Side-chain swaps in a minibinder designed against a LytR/CpsA/Psr domain protein

The target was the LytR/CpsA/Psr regulator C-terminal domain-containing protein from unclassified Gemmatimonadota.

Target sequence: MPGEGRDGGPRVTVEVLNASGKPGLAKIATRLLRRAGIDVLTFRNAPDSVGALDSTRILVRRGGSPVGERIRKALGTGRVAVEPDARRLLDASVLLGADFAPPRLEFHP

Starting binder sequence: SIADMSEDERFTMTIAEYYFDQFEEQYREAGNTGPPTDDDLRRFRRVLAAHDPDGARVMKKYYGLP

The two are predicted to dock like this:
């Protein structure tokens, strides 16, 4: 396996599209991915043509399922599908669905 | 001032506000009826700092948390 994160391993590049119907989740997912050493090139709301998704999708554009599984581990959810598209010039598209659950921190009294 | 926030700070603040909402939800779920005390807010910042140090810093700077 290539190195973990940014210590000399191959760079995994992604875009993040928020199709969850919940505002602000693209920024949170981007922070999670970047902390896992994944290079988020862009993050934004998904176009209306995508519609709201119940389930997060991780579309691998270059490479194979191991790239997608690394992304899924960093997000905590998502279904990986290999859907190549050389025109995107990135490794994966992350379509955040309503099932994306950002970390829940415990603020004990 | 908030008008002077850099783009990176605004990005970080959005995320920190998400966690502040979690804190407020948990605070109410614990049966608290008043506003959080300074000790509660210090605990919030300490927990956030372990997860997102930049978030804890911008919250202190722009929200005026203790």
């Amino acid at each position: 396996m290539p190195g973990e994160g940014r210590d000399g391993g191959p760079r995994v590049t992604v875009e993040v599209l928020n199709a969850s119907g919940k505002p602000g989740l693209a920024k949170i997912a981007t922070r999670l991915l970047r902390r896992a050493g994944i290079d988020v090139l862009t993050f934004r709301n998904a176009p209306d043509s995508v519609g709201a998704l119940d389930s997060t999708r991780i579309l691998v554009r270059r490479g194979g399922s191991p790239v997608g599984e690394r992304i899924r581990k960093a997000l905590g959810t998502g279904r990986v599908a290999v859907e190549p598209d050389a025109r995107r010039l990135l490794d994966a598209s992350v379509l955040l669905g309503a099932d994306f659950a950002p970390p829940r921190l415990e603020f004990h009294p | 001032s908030i008008a002077d926030m850099s783009e990176d700070e605004r990005f970080t603040m959005t995320i920190a506000e998400y966690y502040f909402d979690q804190f407020e939800e948990q605070y109410r779920e614990a049966g608290n009826t008043g506003p959080p005390t300074d000790d509660d807010l210090r605990r919030f910042r300490r927990v956030l700092a372990a997860h997102d140090p930049d978030g804890a810093r911008v919250m202190k700077k722009y929200y005026g948390l203790p």

All structures and outcomes described here were computed predictions, and binding was never measured.

In the first step, the predicted change in binding for F11Y + Q26N was a large decrease. In the binder's first helix, Phe11 had rested against target Lys27, Thr30 and Phe43, while Gln26 had hydrogen-bonded to the backbone of target Leu105 and Phe107. The variant could not be placed reliably, and the two swaps' effects could not be separated.

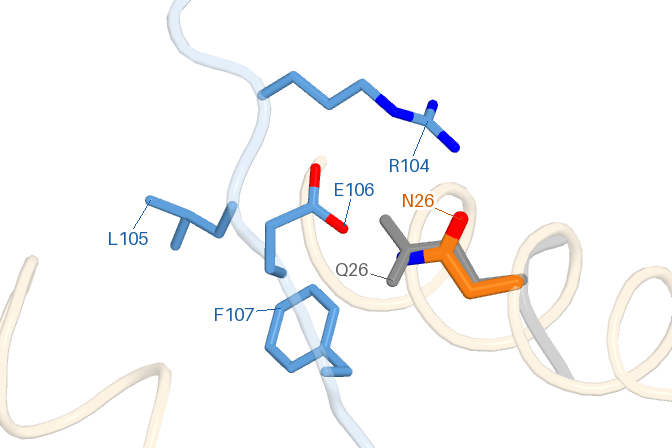
Q26N overlaid on the earlier pose near target Arg104 to Phe107, with the old side chain gray, the new one orange and target residues blue. In every panel, a dashed line is a polar contact in that particular model; the text follows the consensus of the predictions, so the two can differ.

Checked in silico, Q26L looked like a downgrade from the parent sequence, the best design up to that point. Its position on the target was uncertain, but leucine has no amide with which to reproduce the hydrogen bonds of binder Gln26.

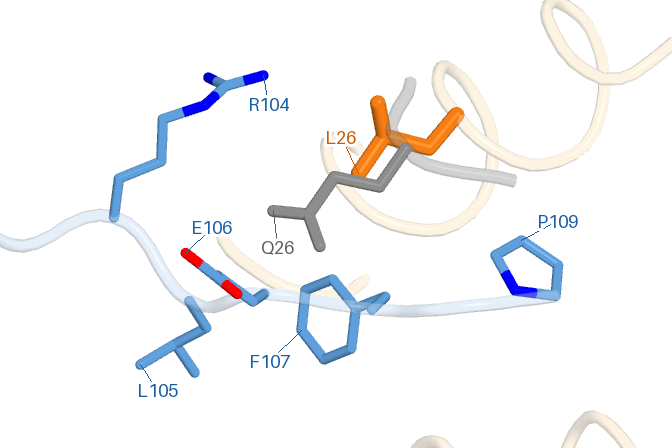
Q26L beside target Arg104 to Phe107 and Pro109.

With T12D, computed binding improved relative to the parent. In the first helix, a hydrogen bond from binder Thr12 to target Arg31 became a salt bridge, and this charge pairing probably explained the gain. The swap was carried forward.

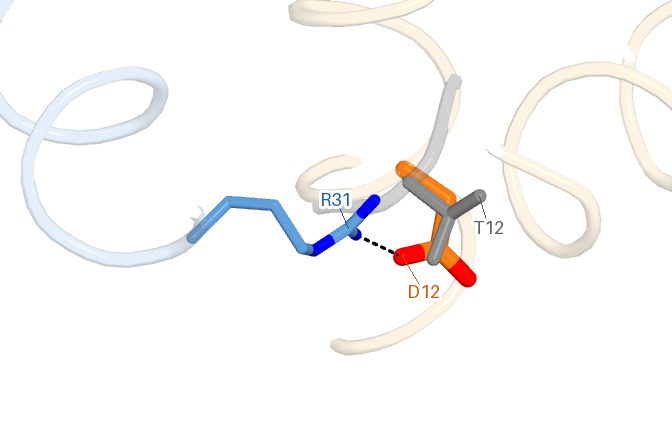
T12D beside target Arg31.

The Q26M variant's modelled grip on the target was much looser than before. Methionine stayed against target Arg104 but lost Pro109 and both backbone hydrogen bonds, and binder Gln22 lost its bond to target Pro103. A flexible nonpolar chain apparently could not replace the amide.

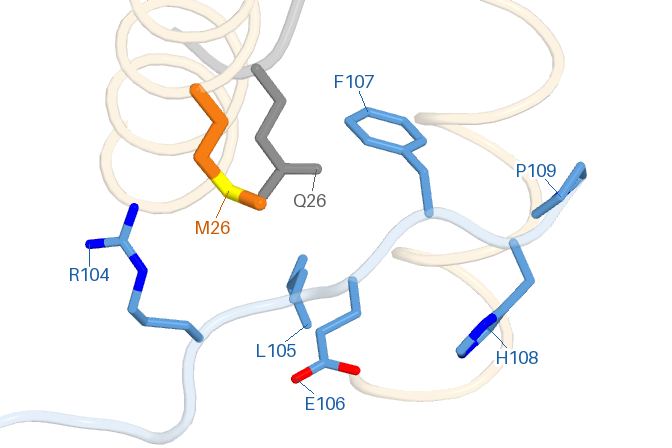
Q26M beside target Arg104 to Pro109.

For Y27M, the predicted change in binding was negligible. Binder Tyr27 had leaned on target Pro109, whereas methionine only grazed Phe107. Binder Arg43 gained contacts with both target residues, perhaps compensating. The parent was retained.

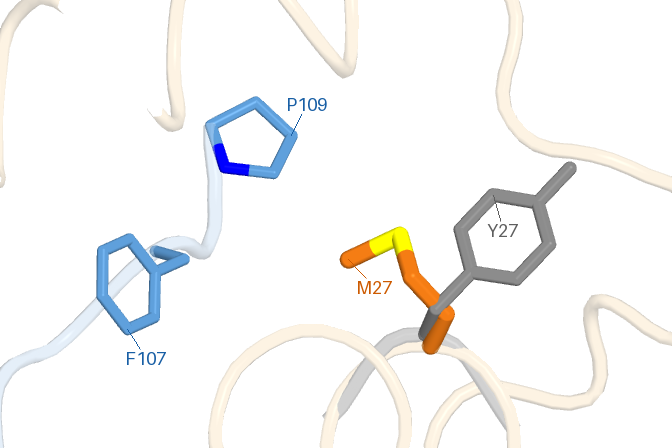
Y27M beside target Phe107 and Pro109.

In silico, Y19I looked like a major downgrade. Binder Tyr19, in the first helix, had lain against target Leu105. The shorter, branched isoleucine may have filled that space poorly, although no dependable pose was available to show this.

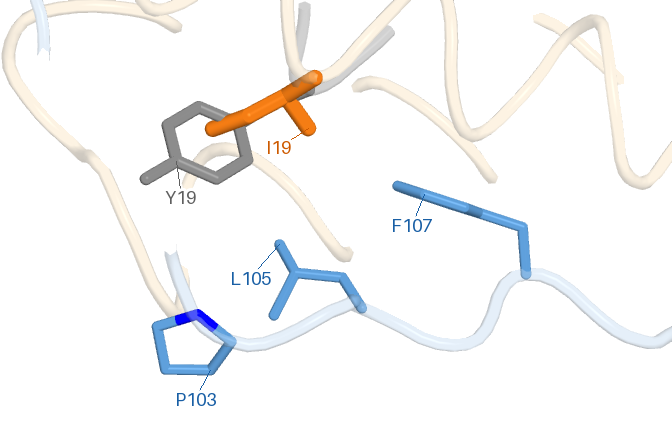
Y19I beside target Pro103, Leu105 and Phe107.

With R43W + H51E, both in the second helix, computed binding was about unchanged. Where arginine had made only light contact, binder Trp43 settled against target Phe107 and His108, with a backbone hydrogen bond to Phe107. Binder Glu51 kept histidine's contacts with target Pro103 and Leu105 and added a salt bridge and a backbone hydrogen bond to Arg35. These gains may have been offset as binder Gln26 and Tyr27 left target Pro109 and binder Glu29 lost its salt bridge to target Arg104. Neither swap was kept.

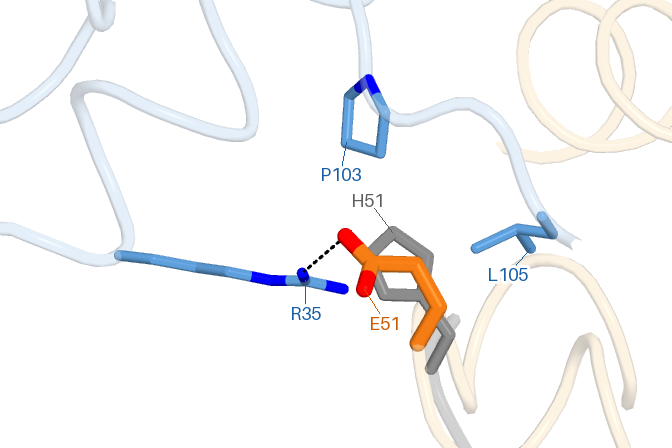
H51E beside target Arg35, Pro103 and Leu105.

The Y18V variant's predicted grip was tighter than before. Valine at this first-helix position touched target Ile28 and Pro102, just as tyrosine had, so the contacts did not explain the gain. A compact hydrophobic group may simply have fitted better. The swap joined T12D in the parent sequence.

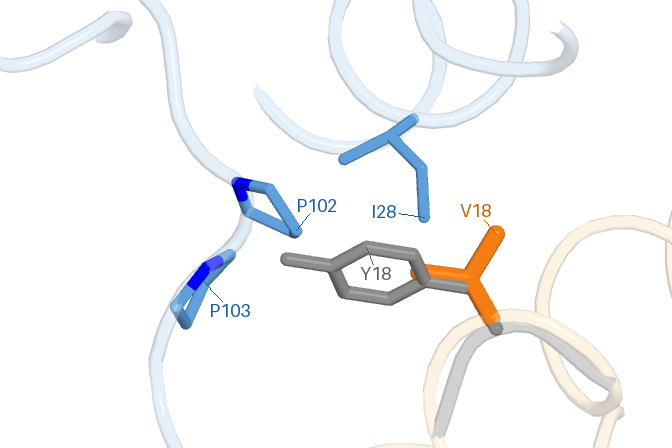
Y18V beside target Ile28, Pro102 and Pro103.

For F11S, the predicted change in binding was a large decrease. Serine gave up the ring's contacts with target Lys27, Thr30 and Phe43 and only brushed Pro23 and Gly24. Binder Asp12 switched from target Arg31 to Lys27, and binder Thr14 lost its hold on Lys27, suggesting that the ring had anchored this end of the helix.

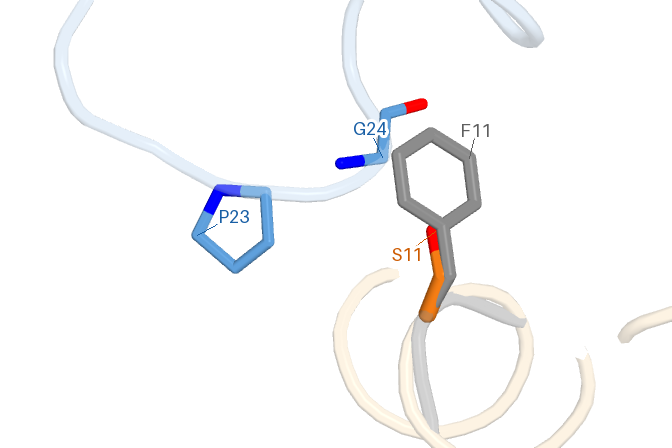
F11S near target Pro23 and Gly24, with the old binder overlaid on the new pose.

Checked in silico, Q26S looked like a steep downgrade. Serine made only marginal contact with target Arg104, and the bonds to the Leu105 and Phe107 backbone disappeared. Although polar, it was presumably too short to reach them.

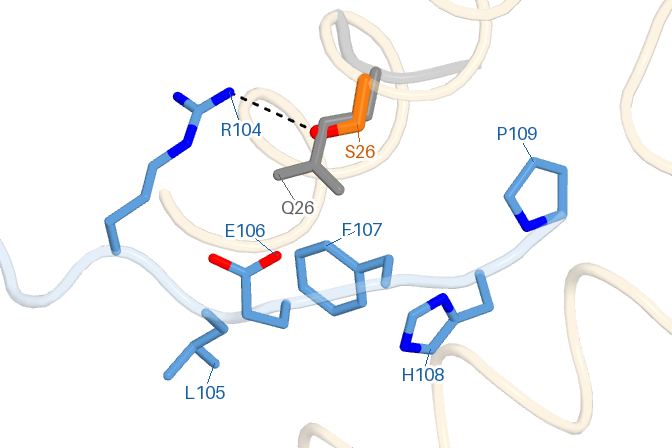
Q26S beside target Arg104 to Pro109.

With F11H + D52N, computed binding weakened greatly, and no trustworthy pose emerged. Histidine put a smaller, more polar ring at binder position 11, while asparagine removed the charge with which Asp52, in a binder loop, had paired with target Arg31 and Arg35. Either could have been responsible.

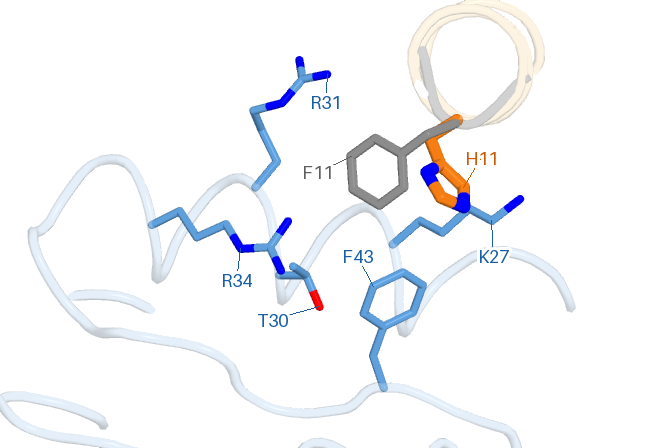
F11H overlaid on the earlier pose near target Lys27, Thr30, Arg31, Arg34 and Phe43.

The F11G + F23Y variant's modelled grip was far looser than before. Binder Tyr23 preserved phenylalanine's contacts with target Phe107 and Pro109, but Gly11 scarcely reached target Lys27, and binder Thr14 and Val18 lost contacts too. Given the F11S result, the missing ring at position 11 was the likelier cause.

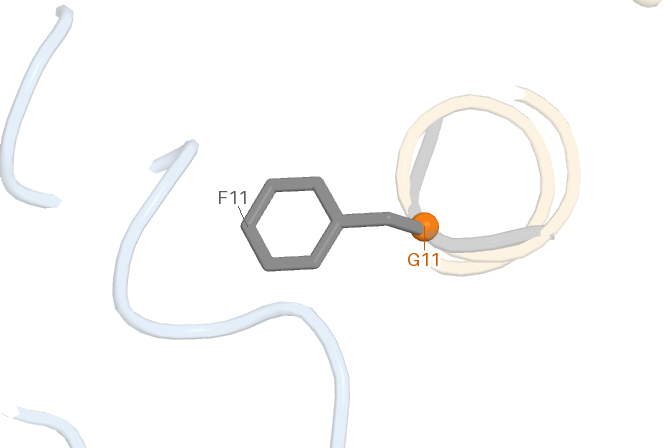
F11G with the old binder overlaid on the new pose and no target residue near enough to draw.

For D40S + F44R, in the second helix, the predicted change in binding was a large decrease. Binder Asp40 had had no steady partner, and serine only skimmed target Phe107. Binder Arg44 still lay against that ring, but put a charge where an aromatic partner had been. This may have unsettled the patch, as binder Phe23 and Gln26 lost target Pro109, though neither swap was tested alone.

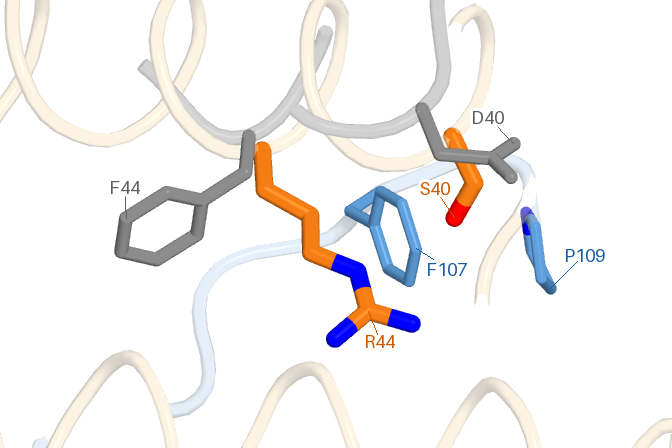
D40S + F44R beside target Phe107 and Pro109.

In silico, Q22E + D40N looked like a severe downgrade, with no reliable placement on the target. Binder Gln22 had hydrogen-bonded to the backbone of target Pro103 and Leu105, while binder Asp40 had lacked a stable contact. Glutamate cannot donate a hydrogen bond to a carbonyl, making Q22E the more plausible cause.

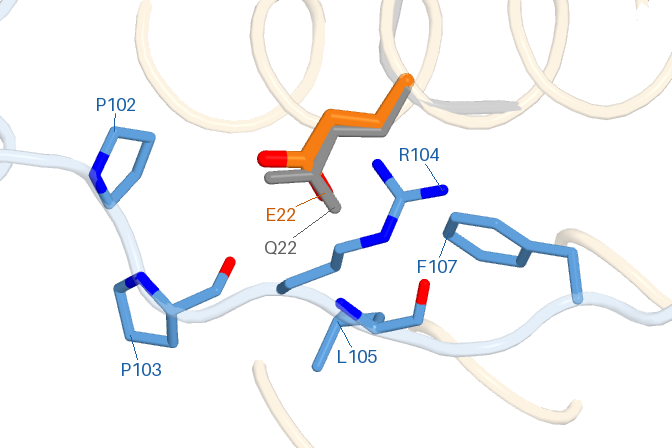
Q22E overlaid on the earlier pose near target Pro102 to Leu105 and Phe107.

With D40Q + G55A, computed binding improved greatly. Neither binder position had touched the target steadily. Now Gln40 grazed target Pro109 and Ala55, in the third helix, grazed target Arg31, while binder Tyr19 gained contact with target Pro102. These small changes hardly explained so large a gain. Alanine may have steadied its helix, but neither swap could be credited alone, and both were carried forward.

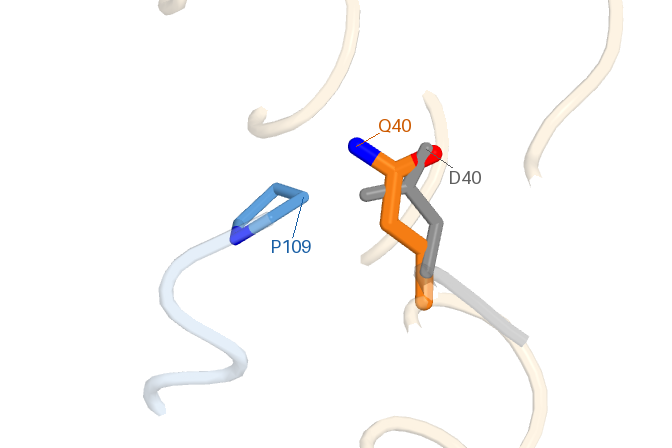
D40Q beside target Pro109.

The D12W + Q26N variant's predicted grip was looser than before. Binder Trp12 lay against target Arg31 without the salt bridge. Binder Asn26, one carbon shorter than glutamine, only brushed target Arg104 and Phe107 and lost the backbone hydrogen bonds. Both losses may have contributed.

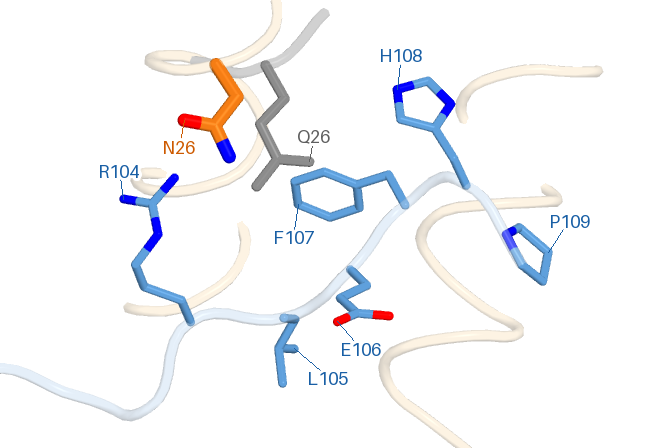
Q26N beside target Arg104 to Pro109.

For D12T + I15V, the predicted change in binding was a large decrease. Binder Thr12 returned to a hydrogen bond with target Arg31, undoing the earlier favorable swap. At binder position 15, valine kept isoleucine's contacts with target Ile28 and Arg31 but lost Lys27, and binder Tyr19 left target Ile28 and Pro102. The smaller side chain may have added to the cost.

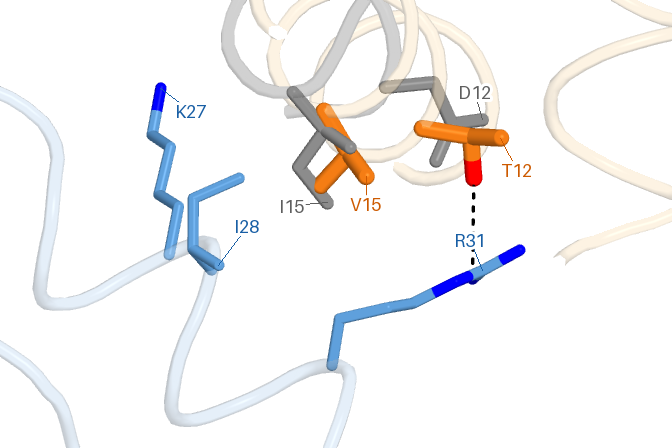
D12T + I15V beside target Lys27, Ile28 and Arg31.

Checked in silico, R10I looked like a wash and was not kept. Both side chains at this first-helix position only grazed target Lys27, consistent with a minor role at the interface.

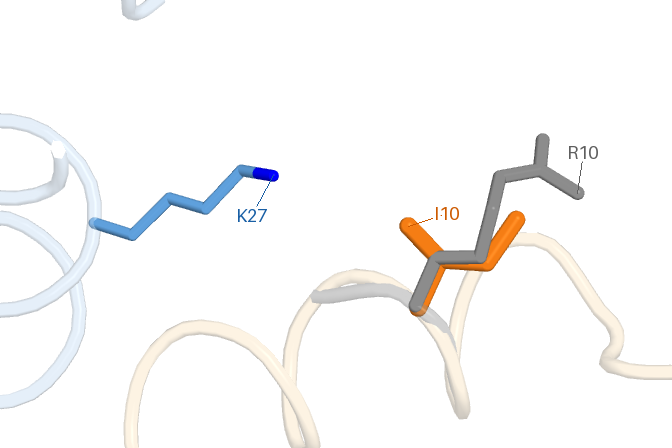
R10I beside target Lys27.

The best design overall carried T12D + Y18V + D40Q + G55A. It had a confidently modelled interface and was predicted to bind far better than the starting binder.

Final binder sequence: SIADMSEDERFDMTIAEVYFDQFEEQYREAGNTGPPTDDQLRRFRRVLAAHDPDAARVMKKYYGLP

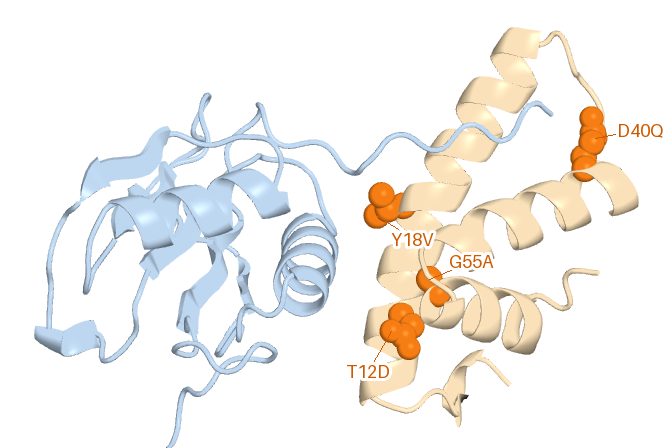
The final complex, with the target pale blue, the binder pale orange and the side chains that differ from the start as orange spheres.

Along the target's helix, the predictions favored phenylalanine at binder position 11, against target Lys27, Thr30 and Phe43, and aspartate at binder position 12, facing target Arg31. The best design also placed Ile15 and the compact Val18 against target Ile28, and paired Asp52 and Asp54 with target Arg35.

Along the target loop from Pro102 to Pro109, they favored glutamine at binder position 26, with the reach and amide to bond to the backbone, and probably at position 22 as well. Binder Tyr19, Phe23 and Phe44 supplied aromatic cover for the loop's nonpolar side chains. Binder Gln40 and Ala55 were favored as a pair, while positions 10 and 27 tolerated the swaps tried.

The predictions argued against shrinking binder Phe11, replacing Tyr19 with isoleucine, or making Gln26 shorter or nonpolar. On the weaker evidence of paired swaps, they also disfavored glutamate at position 22, arginine at position 44, valine at position 15 and loss of the charge at position 52.